The target is a GIY-YIG domain-containing protein from Hyphomonas.

Target sequence: MKGTTAFEAARGILDAAALEGHWVIPGALGGLEGKKGAYVLLVLLDKALPVGAGRQKTGHLSPGMYAYAGSAYGPGGLAARIRRHFRADKKVHWHIDRLTLEASGLAAFIVEHGDECQLARTLLETGCAEVALEGFGSTDCLTCSSHLMTIA

Starting minibinder sequence: QSYYYEIEVFLDSPPSLEEIEEFAKEYGGKNEKKVLKLLKKADKILKKIEKRKNGGFMTKREENSYYSILEKIDKLIKQ

The two are predicted to dock like this:
């Protein structure tokens, strides 16, 4: 009930943004093989998650729905990247892994040939998403302050 | 027929040197020596990253290197 309602709301927000793509969930990853592009990863947190980046860490991510804009143009493409995000047992390679390891629910909106920074900007322009943690996942993007957002 | 996902899971364990050697012997076939070399290289990348402070997140360069190695191993195993 709780997770389903939160995912339905977030899905509605992305669908209303008129983005061309398709949804995948754990256990239903069809349509990814051989494809490259960008994605919006939905991460539901049922508990607060401590965050830290040296001396700037002083808080936590509140429970709620998060959207992370990412891309998979490198080796393995979308299939490998999304399967890894949905895996519950993995070593931390990226900051987002700390969220997905603690997630109570996951889904991804796939945009073949999409642009990670454009997806982040599009989500923010909906008025239903806001930056969750400055500098998260945007190290190679000079125009975006963060690719991790809360989405309501 | 892709083993890319299984290779990533194996390296995330992490494996001992003996386990790396066994993997290359069992799955590498004619490419055993190449697979062994690549597995050791990937393992070294992960160990270097792990030793850094604050969780040791991959740089973009390390990400490209590590996952390119996994793709190469996958191709060699499928031959």
């Amino acid at each position: 009930m709780k997770g389903t309602t939160a995912f339905e709301a977030a899905r509605g927000i992305l669908d209303a943004a008129a983005l061309e793509g398709h949804w995948v969930i754990p256990g239903a990853l069809g349509g990814l093989e051989g494809k490259k592009g960008a994605y919006v990863l939905l991460v539901l947190l049922d508990k607060a998650l401590p965050v830290g980046a040296g001396r700037q860490k002083t808080g936590h991510l509140s429970p709620g729905m998060y959207a992370y804009a990412g891309s998979a143009y490198g080796p393995g493409g979308l299939a490998a990247r999304i399967r890894r995000h949905f895996r519950a047992d993995k070593k931390v390679h990226w900051h987002i892994d700390r969220l997905t390891l603690e997630a109570s629910g996951l889904a991804a909106f796939i945009v073949e040939h999409g642009d990670e920074c454009q997806l982040a900007r599009t989500l923010l322009e909906t008025g239903c998403a806001e930056v969750a943690l400055e500098g998260f996942g945007s190290t190679d993007c000079l125009t975006c302050s963060s690719h991790l957002m809360t989405i309501a | 027929q892709s083993y890319y996902y299984e290779i990533e899971v194996f390296l995330d364990s992490p494996p001992s040197l003996e386990e790396i050697e066994e993997f290359a012997k069992e799955y590498g076939g004619k490419n055993e020596k190449k697979v062994l070399k690549l597995l050791k290289k990937a393992d070294k990348i992960l160990k270097k990253i792990e030793k850094r402070k604050n969780g040791g997140f991959m740089t973009k360069r390390e990400e490209n290197s590590y996952y390119s190695i996994l793709e190469k191993i996958d191709k060699l195993i499928k031959q």

Every structure and outcome here is a computed prediction, with no binding measurement behind it.

Round 1 pairs Y5E with E63F, which makes the design a far poorer predicted binder than the starting sequence. Binder Y5 had rested against target R83 and R87, while binder E63 made a salt bridge to target R81 and a hydrogen bond to W94. The variant has no reliable placement. Phenylalanine can make neither polar bond, a plausible cause, though the two substitutions cannot be separated.

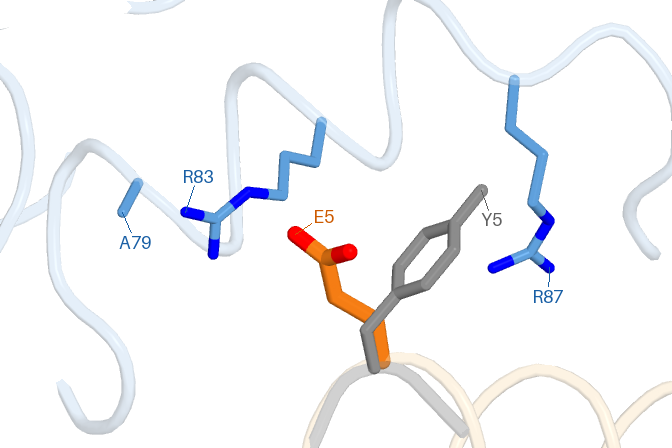
Y5E laid onto the earlier pose, with the old side chain gray, the new one orange, and target A79, R83 and R87 blue. Here and below, any dashes link polar atoms that lie close in one sampled model; the text counts only contacts that most of the models share.

Round 2 tries Y4S with E71W: predicted binding deteriorates sharply versus the running best. Binder Y4, in helix 1, had hydrogen-bonded to the backbone of target P75 and covered G76 and A80, while binder E71 touched that proline from helix 4. No convincing complex emerges. Serine may be too small or tryptophan too bulky for this patch.

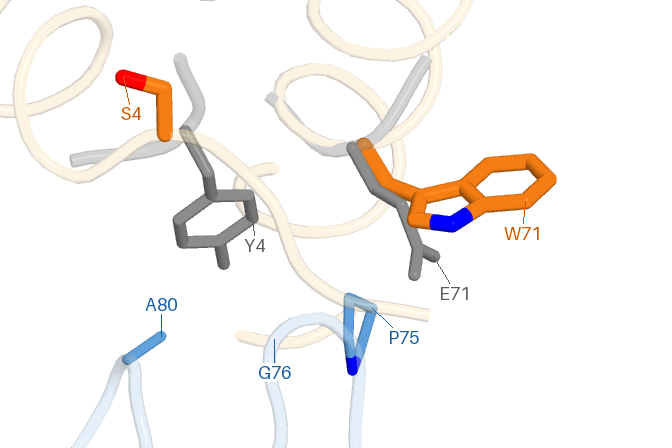
Y4S and E71W laid onto the earlier pose, near target P75, G76 and A80.

In round 3, the Y67Q variant's computed affinity falls far below that of the running best. The tyrosine, in helix 4, had lain against target P75 and W94 and hydrogen-bonded to H93. With glutamine the binder finds no settled position, suggesting that a polar group cannot stand in for the ring.

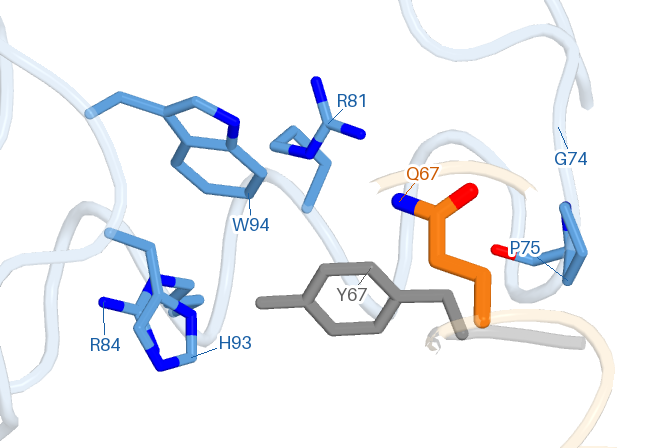
Y67Q laid onto the earlier pose, near target P75, R81, H93 and W94.

Round 4 brings Y5D and P14G, and the predicted outcome is a gain of affinity. Where the binder's tyrosine had leaned on target R83 and R87, aspartate forms a salt bridge with R83. In the loop after helix 1, glycine gives up the proline's contact with target K91. An acid suits this arginine-rich surface, but a looser loop could also contribute. Both substitutions carry forward.

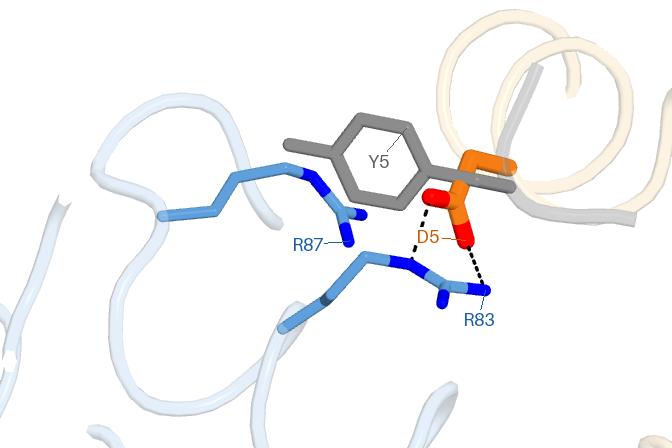
Y5D beside target R83 and R87.

For round 5, D5I with L11Q, the modelled verdict is much weaker binding. Isoleucine cannot keep the salt bridge to target R83, and the binder's placement becomes uncertain. Binder L11 had no lasting target contact, so any cost there may come through the binder's own fold.

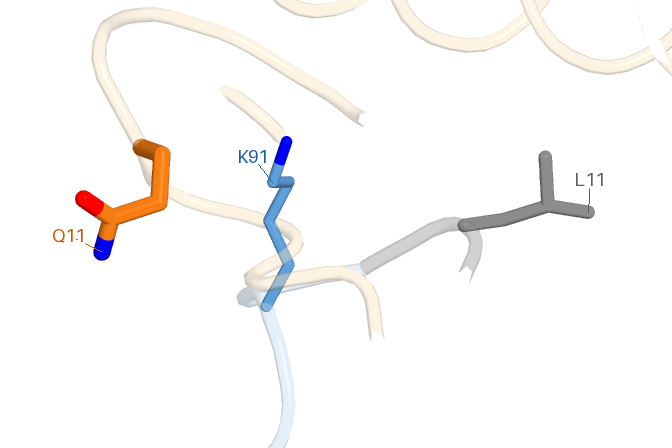
L11Q laid onto the earlier pose, with target K91.

In round 6, the E63I variant is predicted to engage the target less strongly than the running best does. This helix 4 glutamate had paired with target R81 and hydrogen-bonded to W94, and with isoleucine there is no dependable binding mode. Hydrophobic bulk apparently does not replace those polar interactions.

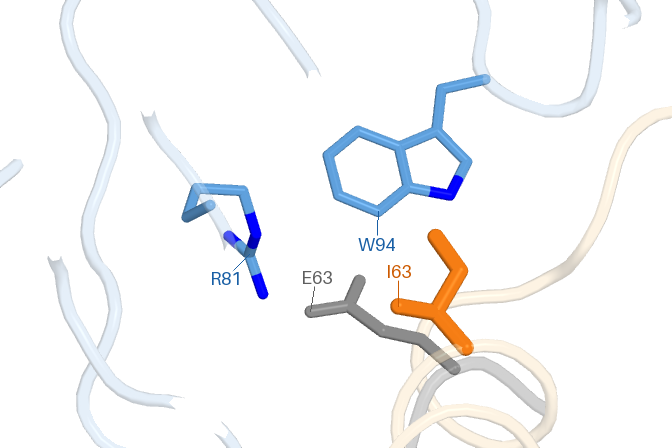
E63I beside target R81 and W94.

Relative to the running best, round 7's Y67F makes the design a better predicted binder. The ring keeps target P75 and W94, loses its hydrogen bond to H93 and now meets R81. Nearby, binder I49 gains contact with target H93, and binder E50 trades its salt bridge with target K91 for a hydrogen bond to that histidine. Binder D12 also lets go of target K91. The site seems to accommodate the ring better without a hydroxyl, and F67 is kept.

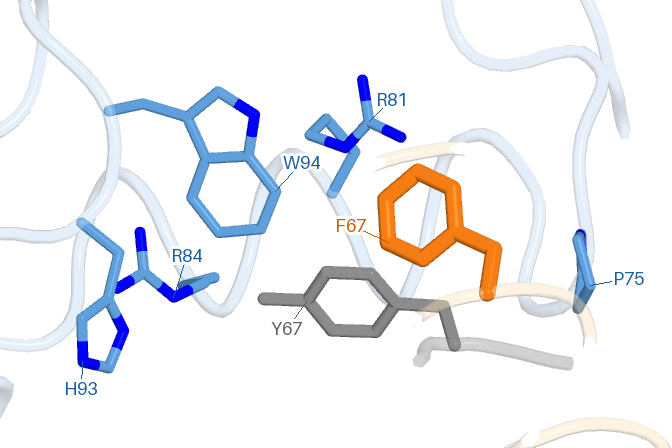
Y67F among target P75, R81, R84, H93 and W94.

Round 8 tries Y4M: predicted binding deteriorates versus the running best. The tyrosine had covered target P75, G76 and A80, whereas methionine only grazes the last two. Binder K60 also comes close to the like-charged target R81. Losing the broad aromatic surface may account for part of the decline.

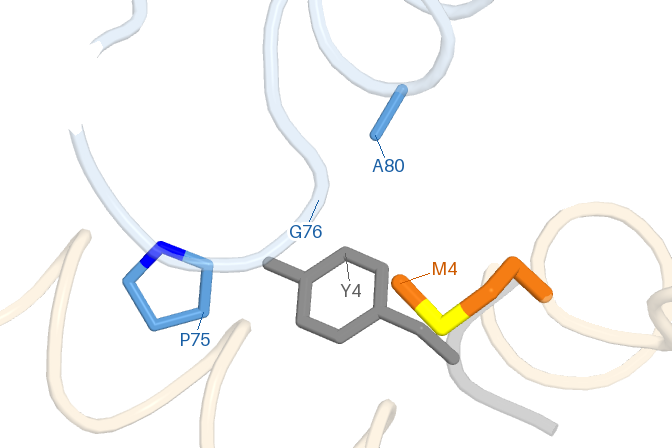
Y4M beside target P75, G76 and A80.

In round 9, Y4M returns with S68A, and computed affinity improves over the running best. Methionine again just brushes target G76 and A80. In helix 4, however, alanine sits against target P75, where serine had no stable contact. Binder N64 also reaches that proline, binder F67 adds target A80, and binder D12 regains its hydrogen bond to the backbone of target K91. Since Y4M alone was unfavorable, S68A makes the difference here, perhaps because a small, helix-favoring, nonpolar residue lets the helix settle on the proline. Both substitutions carry forward.

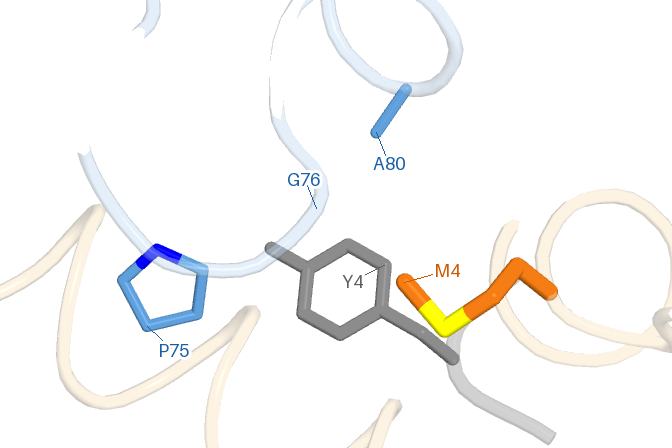
Y4M in round 9, with target P75, G76 and A80.

Round 10 brings F67N, and the predicted outcome is a large loss of affinity. Phenylalanine had touched target P75, A80, R81 and W94, and the asparagine variant cannot be placed with confidence. As with glutamine, a smaller polar side chain seems unable to fill this site.

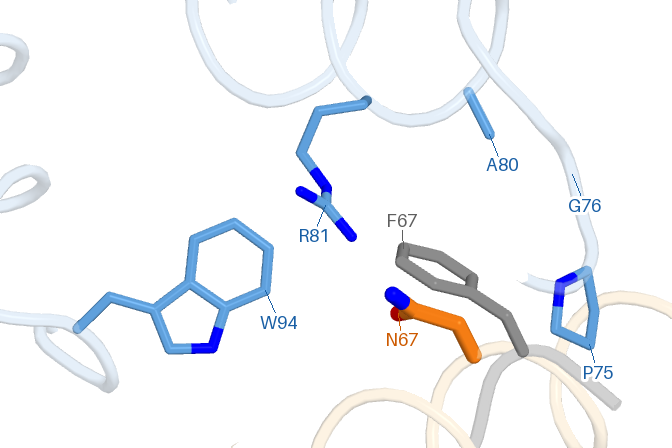
F67N among target P75, A80, R81 and W94.

For round 11, E50S, the modelled verdict is much worse binding. The helix 3 glutamate had both lain against target H93 and hydrogen-bonded to it. No trustworthy complex forms with serine, which is probably too short to reach.

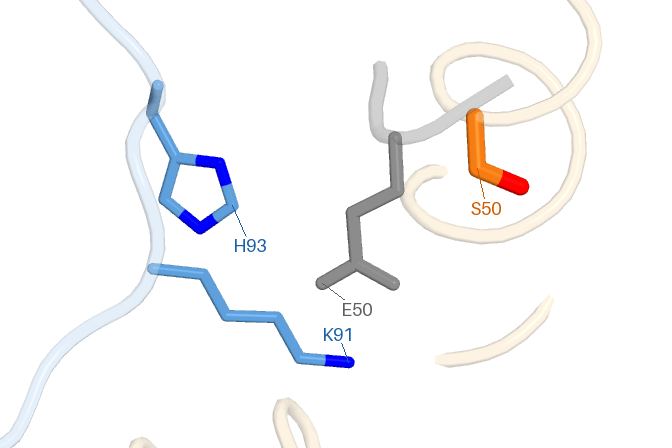
E50S beside target K91 and H93.

In round 12, the variant with E26K and E63Q is expected to engage the target far less strongly than the running best does. Binder position 26, in helix 2, makes no persistent target contact either way. Binder Q63 touches and hydrogen-bonds to target W94 but loses the salt bridge to R81, and binder F67 slips off that arginine too. A new salt bridge from binder K60 to target D140 does not compensate. The missing charge at 63 is the likely problem, although the charge reversal at 26 may share the blame.

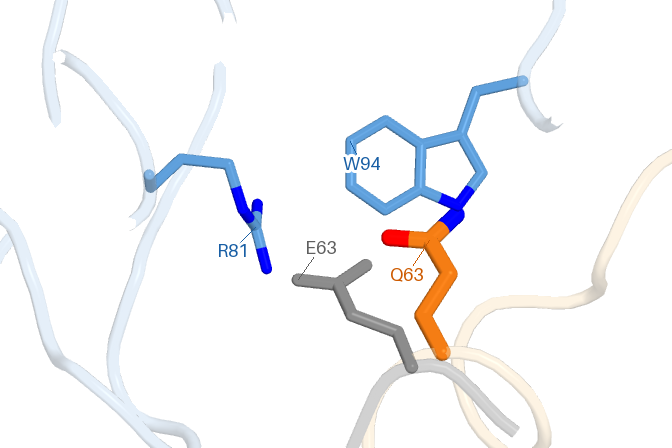
E63Q beside target R81 and W94.

Relative to the running best, round 13's N64K makes the design a far poorer predicted binder. The asparagine had touched target P75 and hydrogen-bonded to R81. The lysine variant has no well-defined docking, plausibly because it brings a longer, positive side chain up to that arginine.

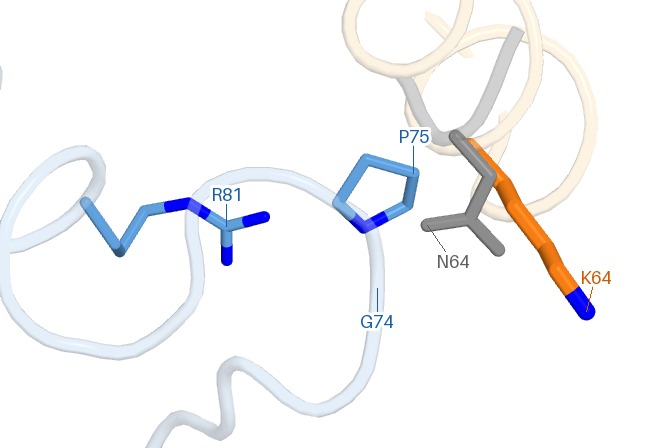
N64K near target G74, P75 and R81.

Round 14 tries L46I with E63Y: predicted binding deteriorates greatly versus the running best. In helix 3, isoleucine keeps the leucine's contact with target H93. Tyrosine lies against target R84 and W94 but gives up the pairing with R81, and binder D12 loses its salt bridge to target R84. Neither substitution is isolated, but the result again fits a need for an acid at 63.

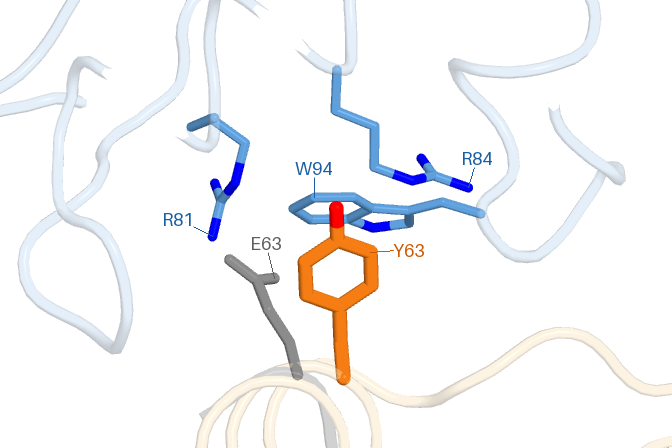
E63Y among target R81, R84 and W94.

In round 15, with F57Y and F67Y, computed affinity declines relative to the running best. The binder's loop residue F57 had nestled against target V92, W94, H95 and R98. Tyrosine keeps the first three, adds target H93 and hydrogen-bonds to R98. Meanwhile, binder Y67 loses the contact with target R81, and binder E8 no longer rests on target R84. Either new hydroxyl could be responsible.

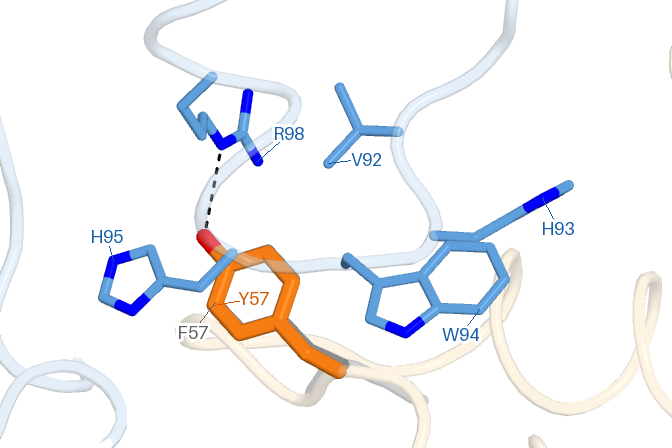
F57Y among target V92, H93, W94, H95 and R98.

Round 16 brings M58F and F67Y, and the predicted outcome is a large loss of affinity. At loop position 58, phenylalanine retains methionine's backbone hydrogen bond to target H93 and its contacts with H93 and W94. Binder Y67 again misses target R81. Helix 1 contacts also shift, with D5 gaining a salt bridge to target R87 and D12 losing one to target R84.

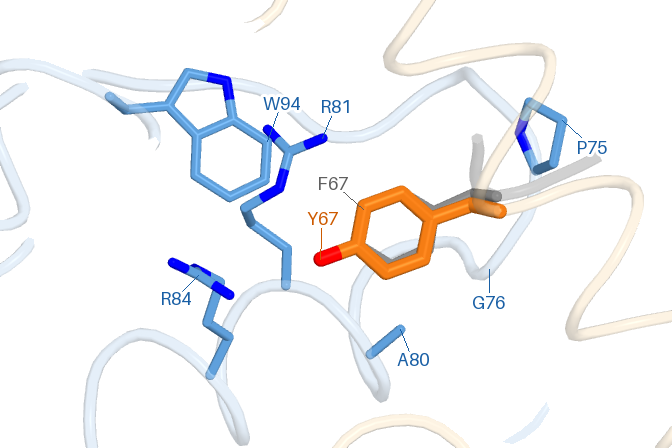
F67Y in round 16, with target P75, A80, R81 and W94.

For round 17, F67Y alone, the modelled verdict is weaker binding. The ring keeps target P75, A80 and W94 but loses R81, reinforcing the preference seen in round 7. This substitution could account for round 15 by itself, leaving the effect of F57Y unclear. The steeper fall in round 16 suggests an added cost from M58F, which that residue's unchanged contacts do not explain.

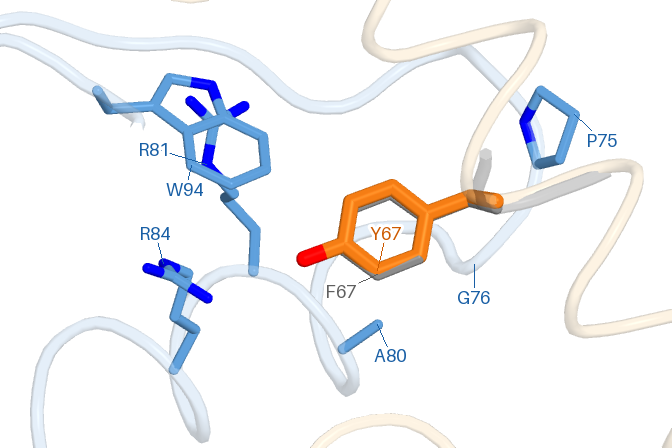
F67Y in round 17, with target P75, A80, R81 and W94.

The best design overall is the one from round 9, carrying Y4M, Y5D, P14G, Y67F and S68A. It is predicted to bind far better than the start, with a confidently modelled interface.

Final sequence: QSYMDEIEVFLDSGPSLEEIEEFAKEYGGKNEKKVLKLLKKADKILKKIEKRKNGGFMTKREENSYFAILEKIDKLIKQ

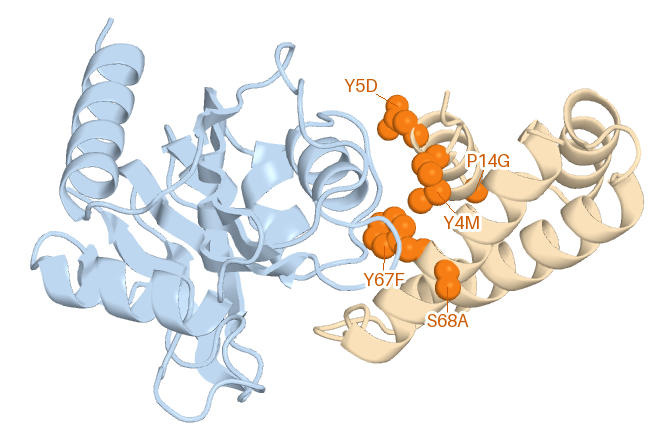
The whole final complex, with the target pale blue, the binder pale orange and the side chains that differ from the start as orange spheres.

The predictions favor a binder that meets this target's arginines with acids. On helix 1, D5 pairs with target R83, while E8 and D12 pair with target R84 and R87. On helix 4, E63 pairs with target R81, and every variant lacking that glutamate fares worse. Around target P75, they favor phenylalanine at binder position 67, alanine at 68 and asparagine at 64. Methionine at 4 succeeds only alongside A68 and shows no benefit of its own.

The target loop around H93 and W94 is held by the binder's hydrophobic L46, I49, F57 and M58, with hydrogen bonds from E50 and the M58 backbone. The predictions argue against shortening E50 to serine, placing lysine at 64, removing the charge at 63, putting an amide or a hydroxyl-bearing ring at 67, and probably putting phenylalanine at 58.